# Designing a minibinder against a Promicromonospora resolvase-like protein

The site on this Promicromonospora resolvase-like protein posed a problem of mixed chemistry. Along one helix, nonpolar side chains lay among arginines and a lysine, which combine charged tips with long hydrocarbon stems. A binder had to cover that surface without stranding the charges away from water or a partner.

Target sequence: MNAPRPVAIGHVYGADDLLVKRQRAEVTRYVVAEGLALADVLHDHGDRLTTSQVADAARQLGAAVVVLLSRSRLAAASTRLASELEQHGIRCVLLGAVPRPTVRPGRPRRSCSRSAVAGLASA

Starting binder, 67 residues: SLRKIIKEARKLEKKPNPDTLYYIFDKLQKFLMANGGSISEKEWKIIKDLFEILLEKIEELEEEEEQ

Predicted starting complex, target first:
């Protein structure tokens, strides 16, 4: 019998398609790393989703985790959102902008990206 | 299906560019949203490994685009 994975939703913000895709990838990366089931990713096109609207969506979807990004308009309200969600047993996670400072541009740290995907195919 | 997504990722890994890599991310995300409550431990490992590989490649390509 398999235990169900806890459910997460994400929140991404913006109208720029590439930036939204990057945010979706970061939300999904976190969800996969934590072993969560991703139920939905809320996309705020600048329509100003409120903390209450995010909390309502999380409760309706049975989410245990809400994932926000630092570019979200809700990042400044994350303390209030976290408090509201905690009353329902829902964790609020803010993915900080991982600073990508001016990287050492001559030295790739993890550049051994051969056909590693080929190793994921059938046995 | 996850097998289809892996096959497509293998084809695109040979000539990666940001658009094709994000296309694969979109398919994986949709798979996760459709199957999130029923994903087996084996499938999670495959997805996790694939995400790490794809994100590393995107970071490499985006570094090339920055000033």
């Amino acid at each position: 019998m398999n235990a169900p994975r806890p459910v997460a939703i994400g929140h991404v913000y913006g109208a720029d398609d590439l930036l939204v895709k990057r945010q979706r990838a970061e939300v999904t990366r976190y969800v996969v790393a934590e072993g969560l089931a991703l139920a939905d990713v809320l996309h705020d096109h600048g329509d100003r989703l409120t903390t209450s609207q995010v909390a309502d969506a999380a409760r309706q979807l049975g989410a245990a985790v809400v994932v926000l990004l630092s570019r979200s308009r809700l990042a400044a309200a994350s303390t209030r959102l976290a408090s509201e969600l905690e009353q329902h047993g829902i964790r609020c996670v803010l993915l900080g902008a991982v600073p990508r400072p001016t990287v050492r541009p001559g030295r790739p740290r993890r550049s051994c990206s051969r056909s590693a995907v080929a190793g994921l195919a059938s046995a | 299906s996850l097998r289809k997504i892996i096959k497509e990722a293998r084809k695109l890994e040979k000539k990666p560019n940001p658009d094709t890599l994000y296309y694969i991310f979109d398919k994986l995300q949709k798979f996760l949203m459709a199957n999130g409550g029923s994903i087996s431990e084996k499938e999670w490992k495959i997805i996790k490994d694939l995400f790490e590989i794809l994100l590393e490649k995107i970071e490499e390509l985006e570094e090339e685009e920055e000033q």

All structures and binding effects described here were predicted by computer, not measured.

At the start, binder helices 2 and 3 lay against the target helix spanning Leu18 to Val32, with further contacts to target Arg5, Leu38, Asp40 and the C-terminal tail. A script chose the edits and applied them to the running best. Edited positions always belong to the binder.

## Phe25 to Ile and Gln29 to Asp

This helix 2 variant was predicted to be affinity-lowering and was dropped. Phe25 had rested on target Ala25, while Gln29 had hydrogen-bonded to target Arg24 and Thr28 and touched Leu38. The shorter replacements may have failed to reach those partners, but the variant could not be placed reliably, and neither edit was tested alone.

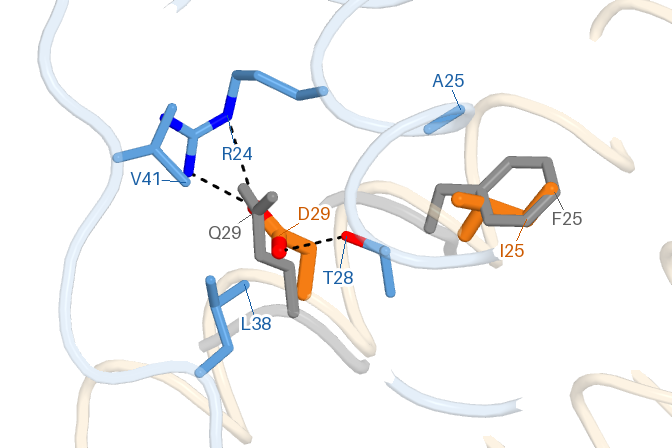
Phe25 to Ile and Gln29 to Asp near target Arg24, Ala25 and Thr28, with old side chains gray, new ones orange and target residues blue. Only one of the repeated predictions is pictured each time, with dashes for its possible hydrogen bonds; only those that persist from model to model count as bonds in the text.

## Glu13 to Tyr and Glu63 to Tyr

According to the prediction, these edits left the binder about as good at holding the target, and neither was kept. Loop position 13 lost its contact with target Val117, while Tyr63 in helix 3 only grazed target Arg100. Neither ring found a substantial surface to cover.

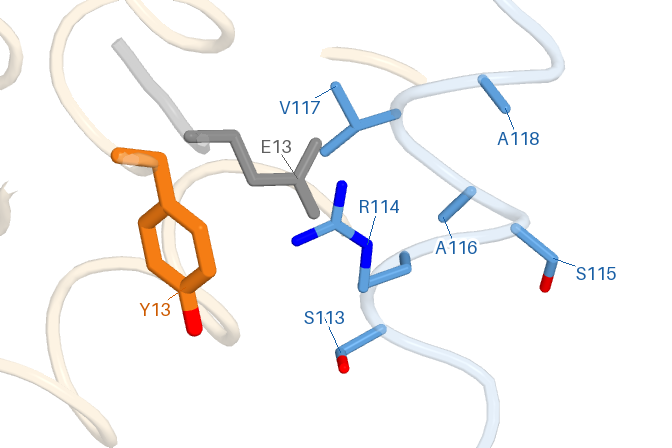
Glu13 to Tyr beside target Ser115, Ala116 and Val117.

## Tyr22 to Leu

This variant was expected to associate less readily than the running best and was discarded. From helix 2, Tyr22 had lain against target Leu18, Lys21 and Arg22. Leucine may have fitted those long side chains less well, though no dependable binding position emerged to show how.

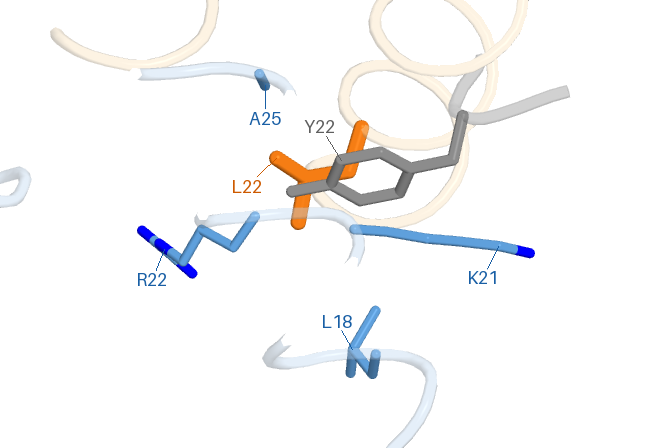
Tyr22 to Leu beside target Leu18, Lys21 and Arg22.

## Met33 to Leu and Glu60 to Val

The pair was modelled as roughly affinity-preserving and was not retained. The binder shifted, but Leu33 in helix 2 covered target Leu38 and Asp40 as methionine had, suggesting that either nonpolar chain could serve. In helix 3, valine gave up only a marginal contact between Glu60 and target Ser111.

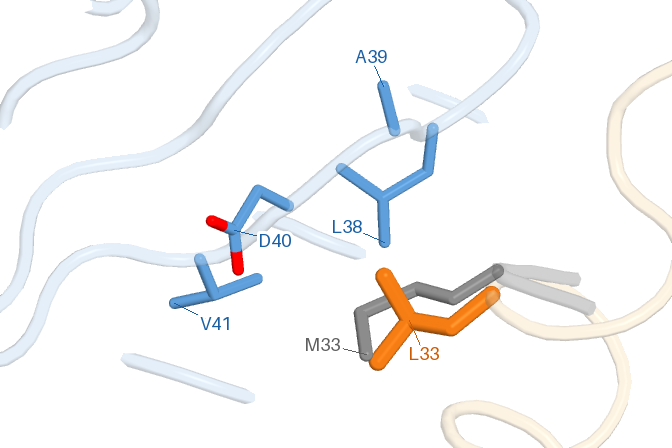
Met33 to Leu beside target Leu38, Ala39 and Asp40.

## Leu32 to Ile

The predicted hold on the target was essentially unchanged, so leucine stayed. Both isomers in helix 2 merely brushed target Thr28, Val32 and Leu38. Binder Phe51 gained a contact with target Ala25, without evident benefit.

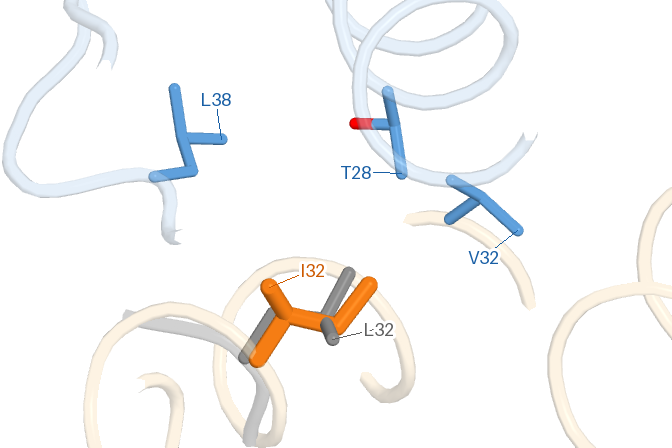
Leu32 to Ile near target Thr28, Val32 and Leu38.

## Trp44 to Met

This variant was computed to associate more readily and became the running best. In helix 3, Trp44 had touched target Arg5, Val32 and Gly35, and methionine kept Arg5 and Val32. The binder shifted, and its Ile39 gained a backbone hydrogen bond to Arg5. Replacing a rigid, bulky ring with a flexible chain plausibly let the neighboring loop settle against the target.

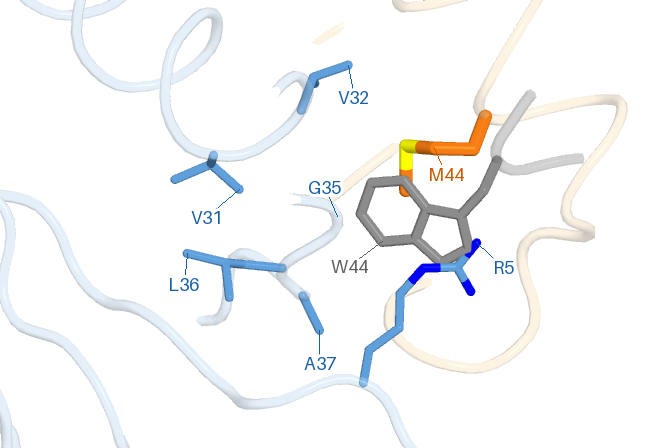
Trp44 to Met among target Arg5, Val32 and Gly35.

## Glu41 to Lys

The charge reversal was predicted to be about affinity-preserving and was not adopted. Glu41 in helix 3 had begun with a salt bridge to target Arg5, but by now scarcely reached it, and neither did lysine. That may explain the tolerance. The binder shifted, and new contacts with target Ser115 and Val117 brought no clear advantage.

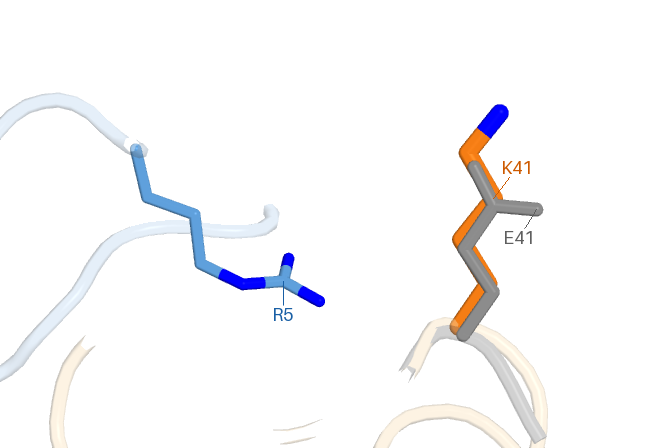
Glu41 to Lys near target Arg5, with the old binder overlaid on the new pose.

## Glu59 to Asp

According to the prediction, this edit made the binder better at holding the target, and it was carried forward. Glu59 in helix 3, originally paired with target Arg29, now only skimmed target Arg100. Aspartate formed a salt bridge with target Arg22 as the binder shifted, and binder Phe51 picked up target Ala25. With the charge unchanged, the gain probably came from its placement.

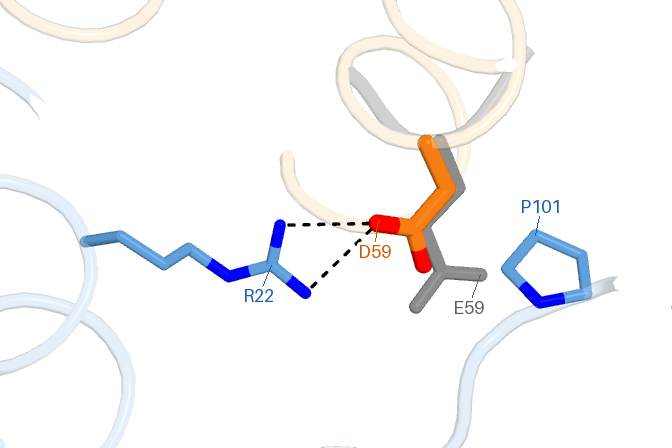
Glu59 to Asp near target Arg22 and Pro101, with the old binder overlaid on the new pose.

## Gln29 to Met and Phe51 to Tyr

This variant was expected to associate more readily, and both edits joined the running best. In helix 2, Met29 exchanged glutamine's hydrogen bonds to target Arg24 and Thr28, and its Leu38 contact, for packing against Arg24. In helix 3, Tyr51 kept phenylalanine's contacts with target Ala25, Thr28 and Arg29. Binder Glu13 gained a hydrogen bond to the backbone of target Ala116, while binder Ser40 lost a backbone bond to target Arg5. Methionine may have suited the arginine's stem, but the two edits could not be credited separately.

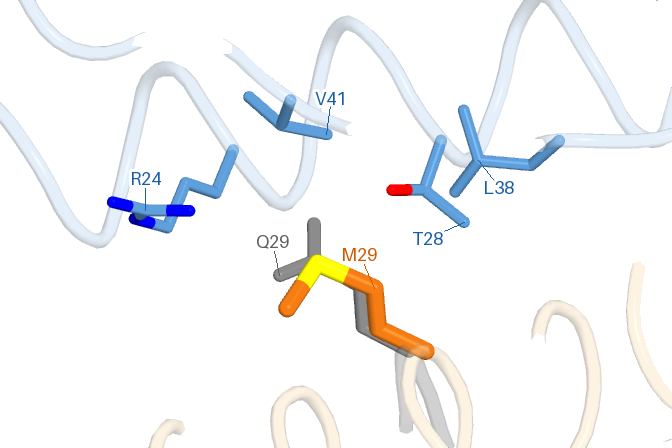
Gln29 to Met near target Arg24, Thr28 and Leu38.

## Ala9 to Thr

This helix 1 edit was modelled as roughly affinity-preserving and was set aside. Alanine's faint contact with target Val117 disappeared, and the binder shifted, losing other contacts with Ala116 and Val117. That stretch of the tail apparently contributed little.

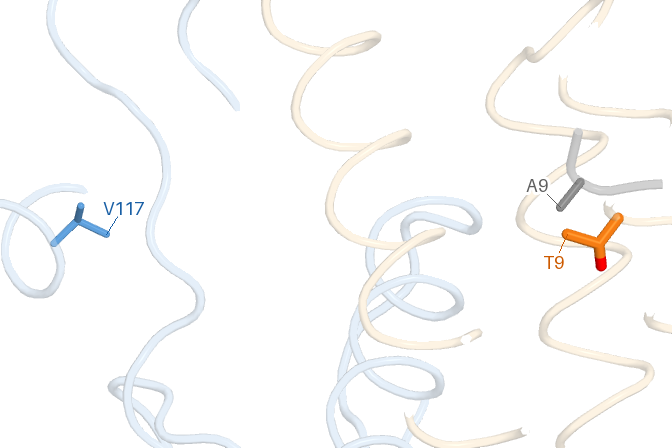
Ala9 to Thr near target Val117.

## Tyr22 to Phe

The prediction made this binder worse at holding the target, so tyrosine remained. Phenylalanine lay against the same target residues, Leu18, Lys21 and Arg22. Removing the hydroxyl made the ring less polar in a charged neighborhood, but the contacts did not explain the loss.

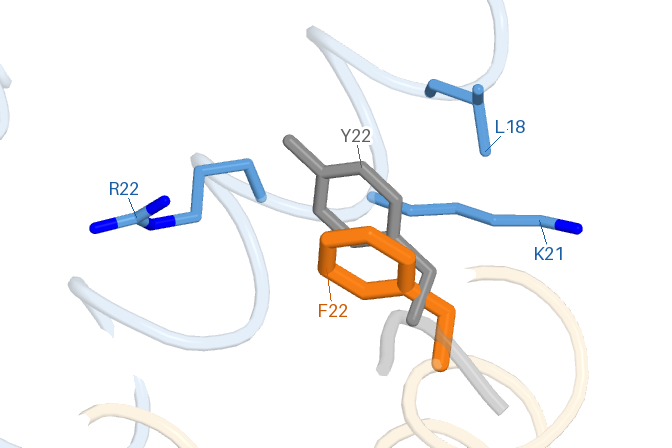
Tyr22 to Phe beside target Leu18, Lys21 and Arg22.

## Ile47 to Asp and Glu52 to Trp

This helix 3 variant was computed to associate far less readily and was rejected. Ile47 had packed against target Val32, and Glu52 had formed a salt bridge with target Arg29. Putting a charge beside valine and removing the arginine's partner could each have been costly. No trustworthy arrangement of the complex emerged, and the two effects were not separated.

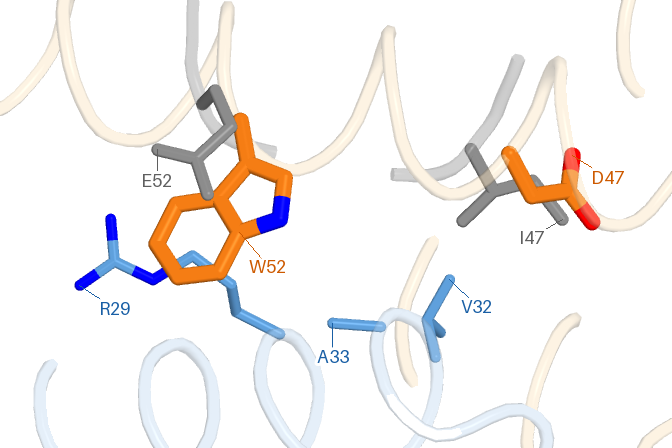
Ile47 to Asp and Glu52 to Trp near target Arg29, Val32 and Ala33, with the variant overlaid on the earlier design's pose.

## Leu55 to Phe

This edit was predicted to be affinity-enhancing and entered the running best. From helix 3, leucine had touched target Arg22 and Arg29, and phenylalanine added Ala25 and Glu26 between them. Binder Met29 also reached target Thr28, although binder Tyr51 left Ala25 and Glu52 lost its packing on Arg29. The broad ring probably filled the space over the small alanine more completely.

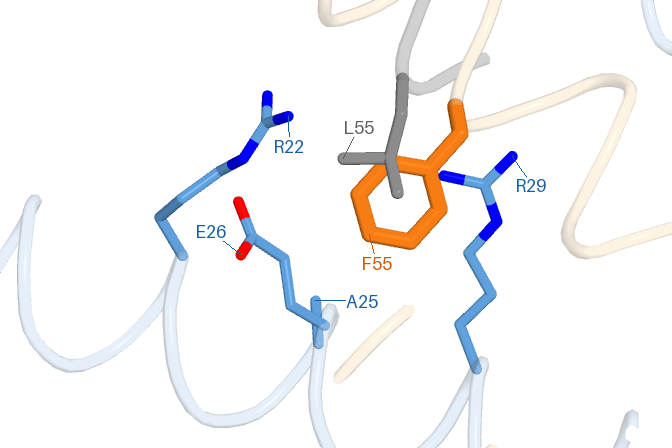
Leu55 to Phe against target Arg22, Ala25, Glu26 and Arg29.

## Ser40 to Ala and Glu56 to Asp

The modelled hold on the target was about the same, and neither edit was kept. Loop position 40 barely reached target Arg5 with either side chain, and position 56 in helix 3 had no lasting partner. Binder Met44 lost a contact with target Gly35 at little apparent cost.

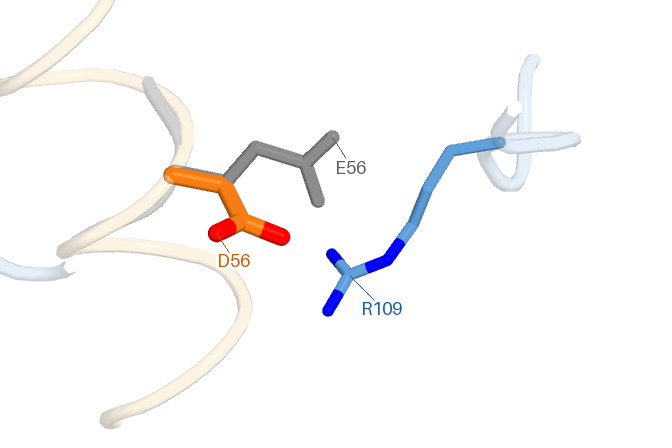
Glu56 to Asp near target Arg109, with the old binder overlaid on the new pose.

## Tyr22 to Ile and Asp59 to Glu

This variant was expected to associate about as readily as the running best, which stayed in place. Ile22 kept target Lys21 and Arg22 but lost Leu18. Glu59 switched its salt bridge from target Arg22 to Arg29 and approached the like charge of target Glu26. Binder Asp26 gained packing on target Lys21, and binder Ile58 on Arg22, which Phe55 left. These rearrangements may have offset the losses, so tyrosine was not indispensable in every context.

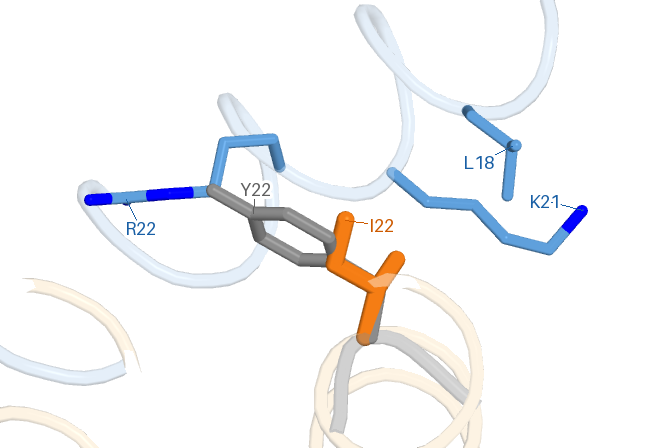
Tyr22 to Ile near target Leu18, Lys21 and Arg22, with the old binder overlaid on the new pose.

## Ala9 to Val and Gly37 to Gln

The pair was computed to be affinity-enhancing, and both edits were carried forward. Position 9 in helix 1 had no stable target contact before or after. In the loop between helices 2 and 3, Gly37 had also lacked one, but in the shifted complex Gln37 packed against target Pro4 and Arg5 and hydrogen-bonded to the Arg5 backbone. This made glutamine the likelier contributor, although it was never tested alone.

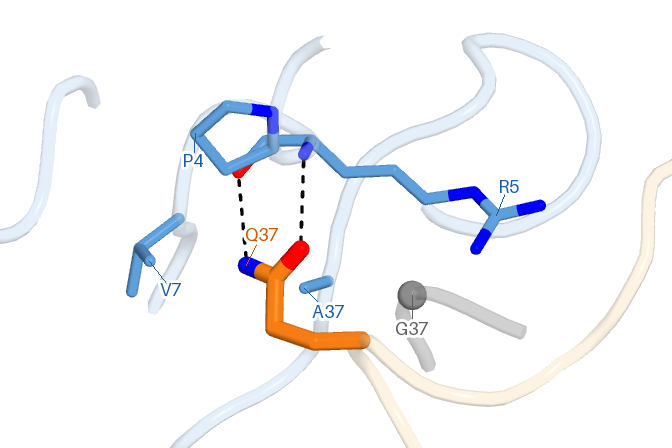
Gly37 to Gln beside target Pro4, Arg5 and Val7.

## Asp26 to Glu and Ile58 to Leu

According to the prediction, the binder was no better or worse at holding the target, and both edits were dropped. In helix 2, Glu26 reached target Lys21 and formed a salt bridge with Arg24, where aspartate had had no steady partner. In helix 3, Leu58 packed on target Arg22, which isoleucine had only grazed. However, binder Phe55 and Asp59 lost Arg22, and Met44 lost target Gly35, so gains and losses seemingly cancelled.

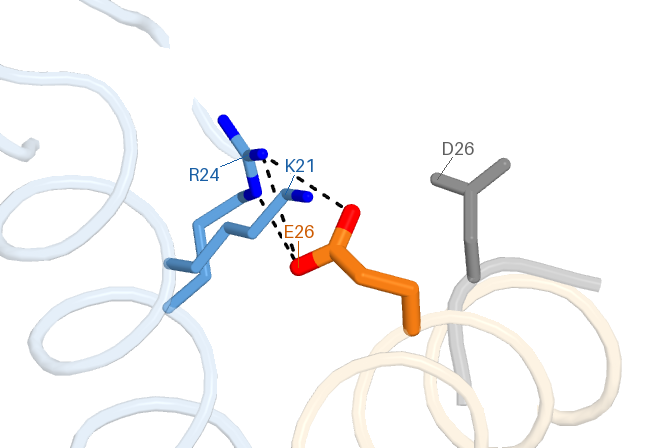
Asp26 to Glu beside target Lys21 and Arg24.

## Leu32 to Phe and Phe55 to Met

This variant was predicted to associate less readily and was not kept. In helix 2, Phe32 extended leucine's contact with target Val32 to Val31, Ala37 and Leu38. In helix 3, Met55 retained only target Arg29, abandoning Arg22, Ala25 and Glu26. Losing that coverage was a plausible cause, though crowding by Phe32 could not be excluded.

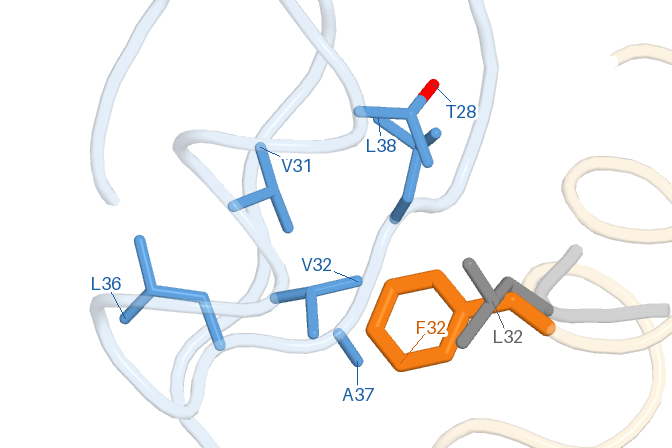
Leu32 to Phe among target Val31, Val32, Ala37 and Leu38.

## The final design and what the target wants

The best design overall carried Ala9 to Val, Gln29 to Met, Gly37 to Gln, Trp44 to Met, Phe51 to Tyr, Leu55 to Phe and Glu59 to Asp. It was predicted to bind far better than the start, with a confidently modelled interface.

Final binder: SLRKIIKEVRKLEKKPNPDTLYYIFDKLMKFLMANGQSISEKEMKIIKDLYEILFEKIDELEEEEEQ

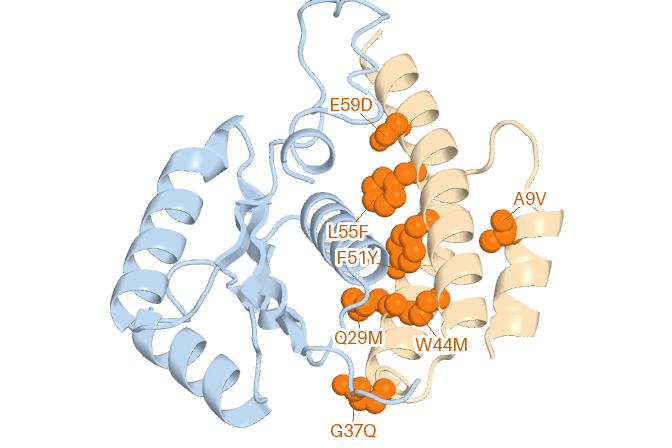
The whole final complex, with the target pale blue, the binder pale orange and side chains that differ from the start as orange spheres.

The predictions favored aromatic cover along the target helix: binder Tyr22 over Leu18, Lys21 and Arg22, Phe25 on Ala25, Tyr51 over Thr28, Arg29 and Val32, and Phe55 between Arg22 and Arg29. Nonpolar binder side chains completed the face, with Met29 on target Arg24, Met33 on Leu38, and Leu32, Met44 and Ile47 around Val32.

Around that core, the modelled interface paired acids with arginines: binder Glu52 with target Arg29, and Asp59 and Glu62 with Arg22. Target Arg5 was held by hydrogen bonds from the binder loop at Gly36, Gln37 and Ile39, with flexible methionine preferred to tryptophan at nearby position 44.

The predictions argued against leucine or phenylalanine at binder position 22. On the less certain evidence of paired edits, they also disfavored shrinking positions 25 and 29 together, combining Phe32 with Met55, and especially placing an acid at 47 while removing the one at 52. Contacts with the target's tail made little predicted difference, and new salt bridges brought no clear gain when existing ones were lost.